Shaping a minibinder for alkanesulfonate monooxygenase

The binder covers a patch of helices and neighbouring loops on alkanesulfonate monooxygenase from Actinomycetes, a surface where nonpolar side chains lie among charged ones. It is a 75-residue minibinder that meets this patch with two helices. All structures and outcomes here are predicted by computation, and none has been checked by experiment.

Target sequence: MTHIVLPAEAAEPAPARLPAHLTDLRPPPERSALALARAADLAGLAGVLVPFDPEGPESLVTAAALLRATRYVQVVAGFHSGATTPQYAAKLSASLQRFSGGRFGWHLEAGDPDRERFVAVAREFWHSPDGLPKPLSDNPFPAVYVGGIDGRGTPGFVEVGPDPGEVFRLGEKESAHVG

Starting binder: HDDDDGKTDEEIFEEVWRAFRANGAEVDDLLGRHLAAKADGDADEAERLRRRAHQSIDDFVIDAFAAFDRMMRKL

A model of the two together, with the target as the first chain:
Amino acid sequence: MTHIVLPAEAAEPAPARLPAHLTDLRPPPERSALALARAADLAGLAGVLVPFDPEGPESLVTAAALLRATRYVQVVAGFHSGATTPQYAAKLSASLQRFSGGRFGWHLEAGDPDRERFVAVAREFWHSPDGLPKPLSDNPFPAVYVGGIDGRGTPGFVEVGPDPGEVFRLGEKESAHVG
Amino acid sequence: HDDDDGKTDEEIFEEVWRAFRANGAEVDDLLGRHLAAKADGDADEAERLRRRAHQSIDDFVIDAFAAFDRMMRKL
């Protein structure tokens, strides 16, 4: 039942380069978020949270990439009600649920004063877009989690660092509990 | 066909993010015009605008996933 909270990426120096006389044919380094999400998937964790990005709705884009890169984990995007409209969020989510098999979720901040209205409008639009009786998707409406910035105070969400080994250790603990 | 070997993961994310913002603005306009057509009783126009808005989002998602597929092949 554990979701990992992906770390905020600080600006870091690029990895060591090849000597200047070699042509660099290596693929780019895998992003920390992708590596951690894939580790969560392999470890059998419930999901990952892409934390809220106060500069815009980038978390929704990152979540789409992670859904594409994983097979089983839920991918939860943290965003603020002001980042987009409820109708756009609902329609985008219907597409993500279709492509992911229903693994997409939302995380909204408890301190967002419009979150309840945002969810209610999005849910109404999902089930009866523009008053029509045909829902946007046969997949479930995204799971909605409410908590603090970066998932603090959200039950079952655990902050992790950039090391996938930590994620695998969390998976071992969870399997021992279940089994 | 562009050479994707010249794009970093960051560049791919930024392109998709810019497309996301542009798509959001376009859809917001289409849905606003849809609501206006409903208020005027113009059912045919309202339905046409609704379909355009839905199609615009579907097209964005297809393009975004294609971009992310290129990123995944590099890894």

Each round compares a variant with the working design, the best so far. Swaps are always in the binder.

Round 1. W17, in helix 1, rests against the target's P57, E58 and V61. What does W17M do?

Prediction: The effect is neutral, and W17 stays. Methionine keeps target E58 and V61 but loses P57, while binder F13 shifts from target A65 to V61 and T62. A slimmer nonpolar side chain seems to serve about equally well.

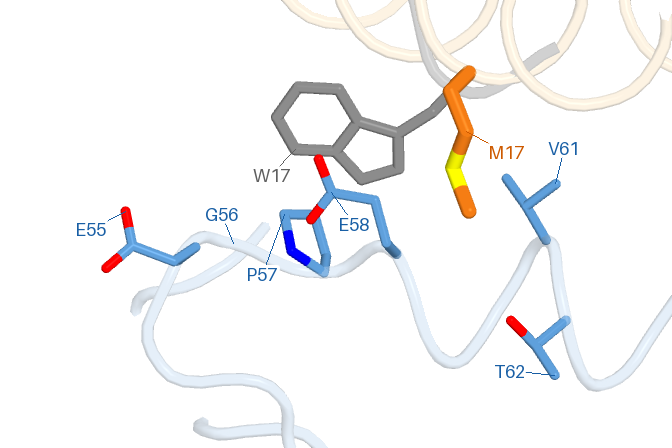
W17M near target P57, E58 and V61, with the old side chain gray, the new one orange and target residues blue. Each close-up shows one of several predicted models, with close polar atoms joined by dashes; some don't hold up in repeat predictions, and the text doesn't count them.

Round 2. F68, in helix 2, lies over the target's A64 and A65. How does F68L fare?

Prediction: The effect is negative, so F68 is kept. The variant cannot be placed reliably on the target, leaving its contacts unknown. Leucine may be too small to cover the shallow surface that alanines offer.

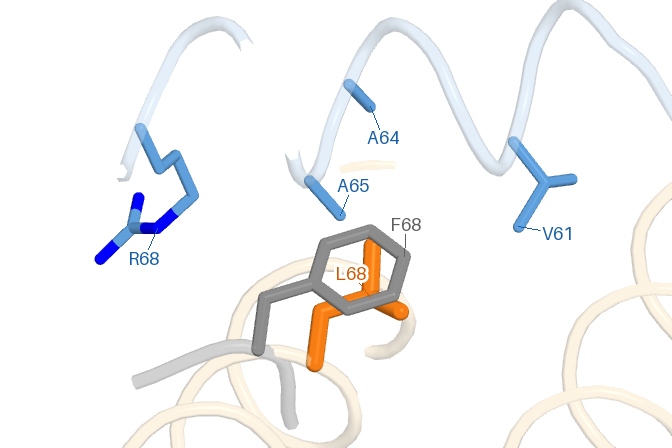
F68L beside target V61, A64, A65 and R68.

Round 3. R50, in helix 2, touches the target's loop residue D130. What follows from R50L?

Prediction: There is no appreciable change, and R50 remains. Leucine touches target D130 and F125, while binder H54 loses F125. Binder D28 gains a hydrogen bond to target T85, and binder K38 a salt bridge to target D130. The rearrangement may amount to an even trade.

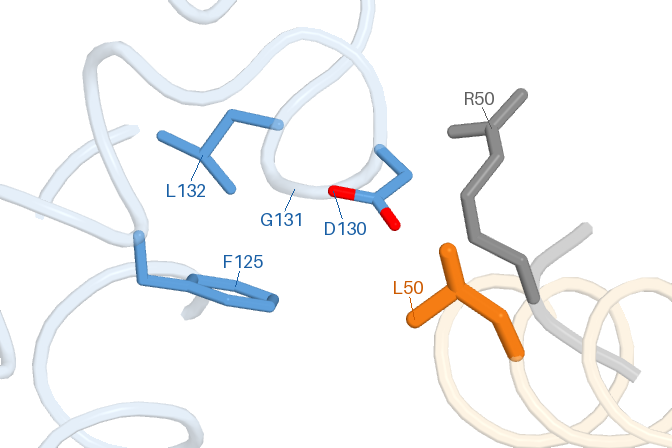
R50L with target F125, D130, G131 and L132.

Round 4. F60, in helix 2, sits against the target's L92. What happens with F60H?

Prediction: The effect is strongly negative, and the swap is dropped. No dependable bound arrangement emerges. A polar ring is probably ill suited to these nonpolar surroundings, and it might also disturb the binder's own packing.

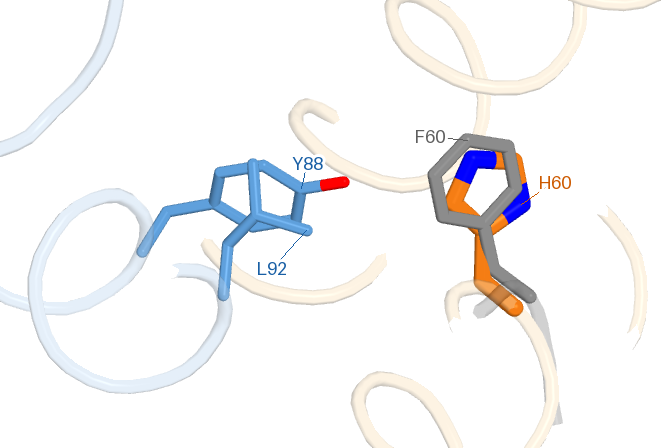
F60H, laid onto the earlier design's pose, near target Y88 and L92.

Round 5. V27, in helix 1, contacts the target's Y88. What comes of V27F?

Prediction: The effect is positive, and V27F enters the working design. The ring reaches target Q87 as well as Y88, and binder D28 hydrogen-bonds to target T85. Binder F13 moves from target R31 to V61, while binder R50 and H54 lose target D130 and F125, respectively. The larger side chain likely fills space that valine leaves open.

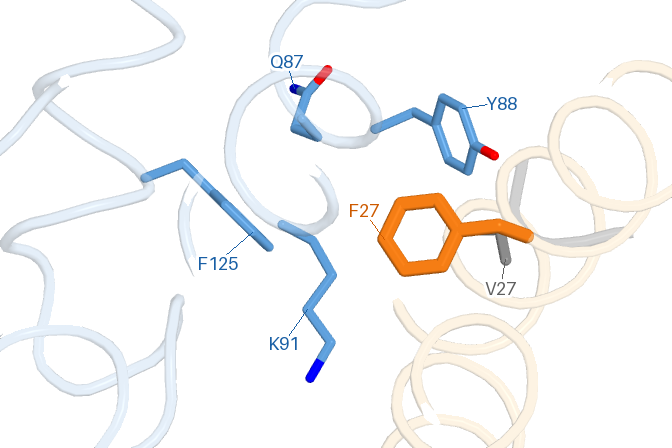
V27F among target Q87, Y88, K91 and F125.

Round 6. W17 now touches the target's loop residues P57 and E58. How does W17Q compare?

Prediction: A positive effect carries W17Q forward. Glutamine keeps both contacts, adds target V61 and hydrogen-bonds to the backbone of E58. Binder F60 also regains target L92. The hydrogen bond, which methionine's side chain cannot donate, may explain why this swap helps where W17M does not, although the two are made in different working designs.

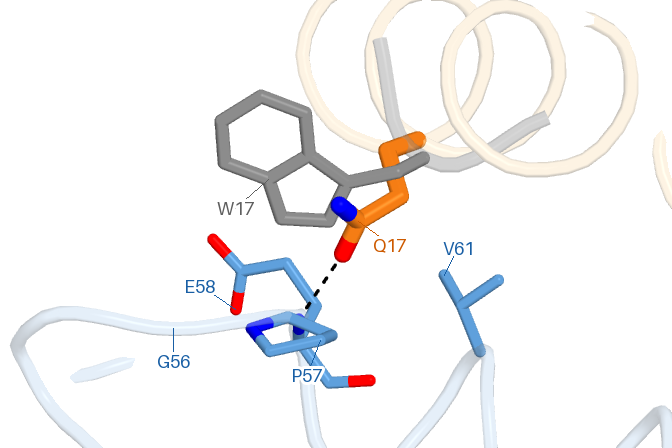
W17Q next to target G56, P57, E58 and V61.

Round 7. F65, in helix 2, nestles among the target's A64, R68, L96 and F99. What does F65D bring?

Prediction: A large negative effect leaves F65 in place. Aspartate forms a salt bridge with target R68 but gives up the other contacts, and binder V61 and H54 lose target F99 and P133, respectively. A charge pair apparently cannot make up for uncovering a hydrophobic patch.

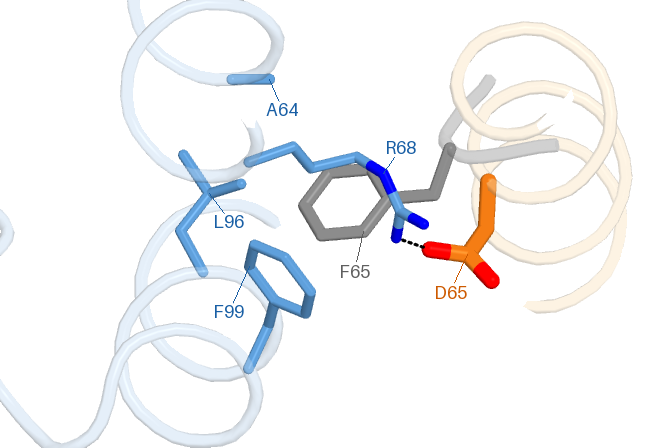
F65D facing target A64, R68, L96 and F99.

Round 8. I57, in helix 2, meets the target's Y88, K91 and L92. What is the result of I57V?

Prediction: The effect is strongly positive, and the working design takes I57V. Valine retains target Y88 and K91 and loses L92, so the contacts do not explain the gain. One possibility is that removing a methyl group relieves crowding.

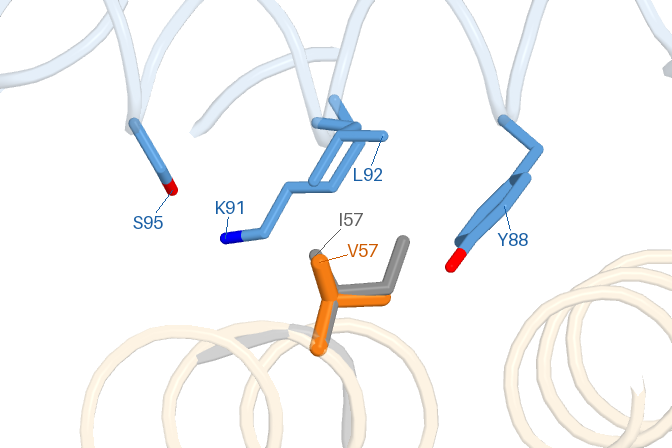
I57V alongside target Y88, K91, L92 and S95.

Round 9. M72, late in helix 2, touches the target's L34, R68 and A69. What does M72Y do?

Prediction: The swap is neutral, so M72 stays. Tyrosine keeps those neighbours and adds a hydrogen bond to the backbone of target A65. That bond may only repay the cost of taking the hydroxyl out of water.

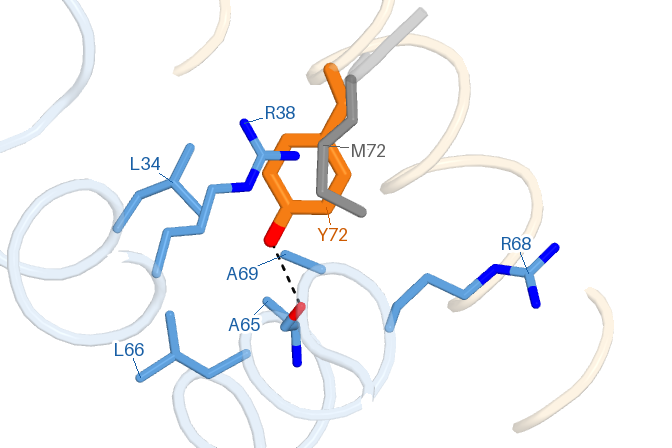
M72Y near target L34, A65, R68 and A69.

Round 10. L31, in helix 1, leans on the target's Q87 and F125. How does L31Y fare?

Prediction: The variant comes out about level, and L31 is retained. Tyrosine has the same partners, while binder F27 loses its contact with target F125. The extra bulk seems to find no new surface to cover.

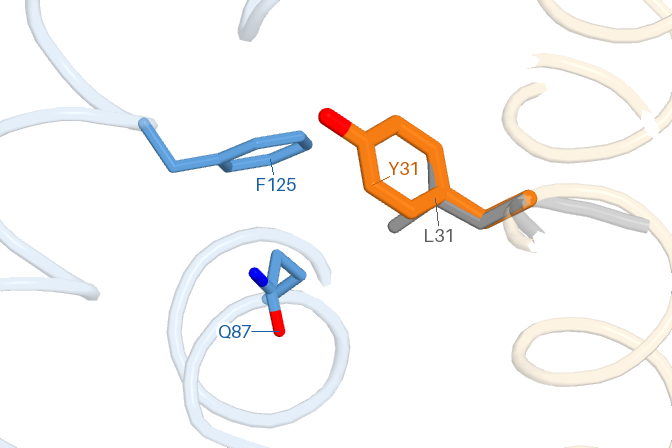
L31Y with target Q87 and F125.

Round 11. N23, in helix 1, touches and hydrogen-bonds to the target's Y88. What follows from N23R?

Prediction: The effect is neutral, and N23 remains. Arginine only grazes target Y88, but the backbone at binder F20 and G24 now hydrogen-bonds to that tyrosine. These bonds may stand in for the one lost.

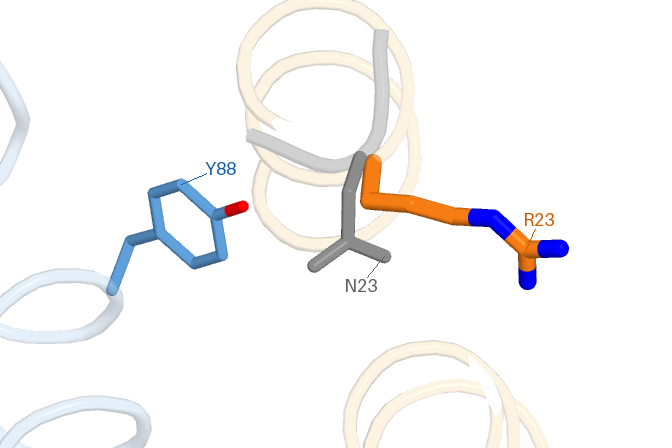
N23R beside target Y88.

Round 12. In helix 1, D9 brushes the target's R31, E10 now has no lasting target contact, and G24 just reaches the target's Y88. What do D9A, E10A and G24R do together?

Prediction: Their joint effect is positive, and all three are carried forward. Neither alanine holds a contact with the target. R24 forms a salt bridge with target E58, hydrogen-bonds to the backbone of A83 and lies against T84 and Y88. Binder F68 gains target R68, while binder Q17 and F60 lose packing with target E58 and L92, respectively. The arginine's reach and the removal of negative charge could each matter, and no swap can be credited alone.

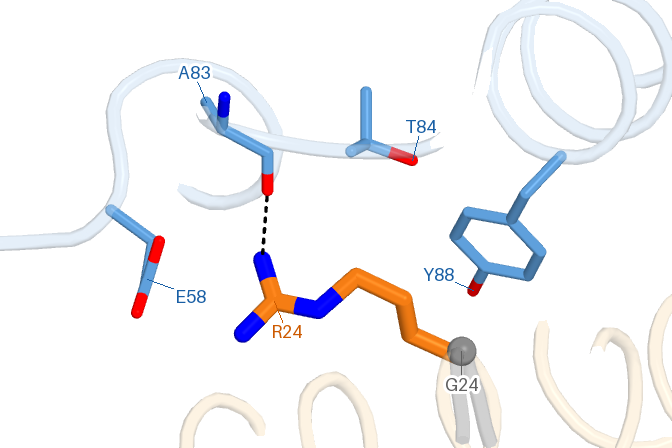
G24R among target E58, A83, T84 and Y88.

Round 13. L75, at the binder's nonhelical tip, makes faint contact with the target's L34. What comes of L75K?

Prediction: Little changes overall, and L75 stays. Lysine skims target R31. Binder V57 and F60 pick up target L92, and binder D58 hydrogen-bonds to target S95, but binder R24 loses its salt bridge. The tip is probably too loosely engaged to matter much.

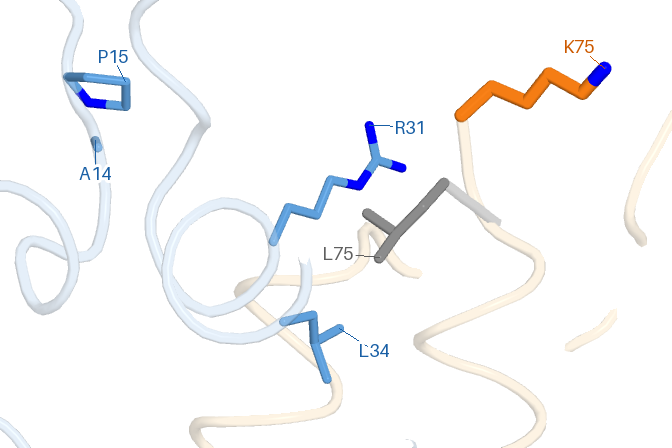
L75K near target R31 and L34.

Round 14. F20, in helix 1, spans the target's E58, L60, V61, Y88 and L92. What happens with F20M?

Prediction: A neutral effect leaves F20 in the working design. Methionine keeps target E58, V61 and Y88 while losing L60 and L92, and binder Q17 settles against target E58 again. A flexible nonpolar chain appears to cover enough of this site.

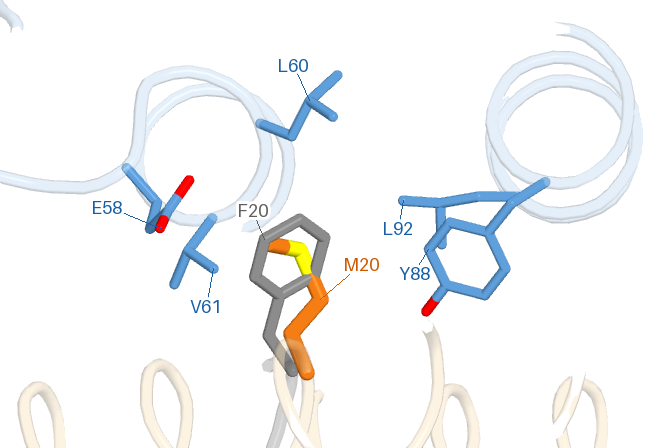
F20M facing target E58, L60, V61, Y88 and L92.

Round 15. N23 still rests against the target's Y88 and hydrogen-bonds to it. How does N23M compare?

Prediction: The effect is negative, so N23 is kept. Methionine touches target Y88 without the hydrogen bond and, unlike with N23R, no backbone bonds appear in its place. Together the two variants suggest that Y88 benefits from a polar partner, whether side chain or backbone.

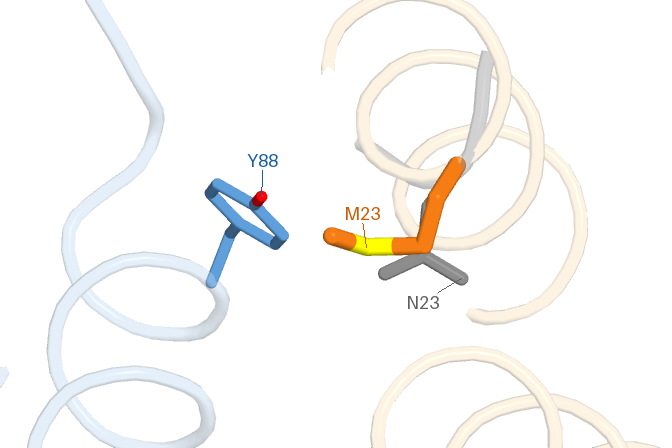
N23M next to target Y88.

The best design overall is the one from round 12, carrying D9A, E10A, W17Q, G24R, V27F and I57V. Relative to the start, the predicted effect is strongly positive, and the interface is modelled with confidence.

Final binder: HDDDDGKTAAEIFEEVQRAFRANRAEFDDLLGRHLAAKADGDADEAERLRRRAHQSVDDFVIDAFAAFDRMMRKL

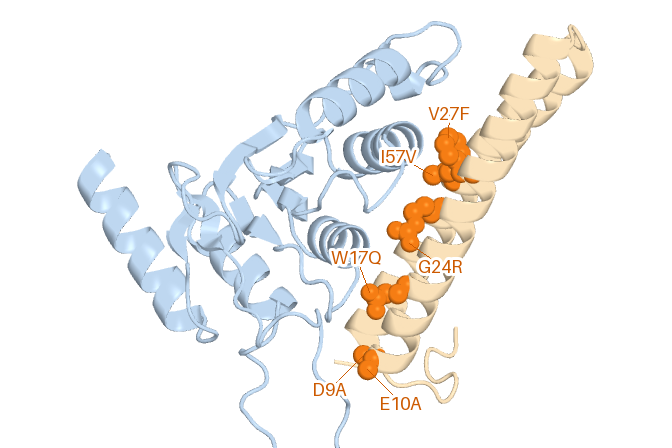
The whole final complex, with the target pale blue, the binder pale orange and side chains that differ from the start as orange spheres.

What does this target want from a binder? On helix 2, the predictions favor phenylalanine at binder positions 60, 65 and 68, with F65 covering target L96 and F99 and F68 covering target A64 and A65. At binder position 57, against target Y88 and K91, they prefer valine to isoleucine. Binder D58 and D69 form salt bridges with target K91 and R68, though no swap tests them.

On helix 1, the predictions favor an aromatic ring at 27 beside target Q87 and Y88, glutamine at 17 for the backbone of target E58, a sizeable nonpolar side chain at 20, and a hydrogen-bond partner for target Y88 at or near binder position 23. Arginine at 24 is favored as part of a set with alanines at 9 and 10.

They argue against an acid at binder position 65, a polar ring at 60, shrinking 68 to leucine, and losing the hydrogen bond at 23 without a replacement. The swaps tried at 31, 50, 72 and 75 bring no predicted gain, even where they add contacts.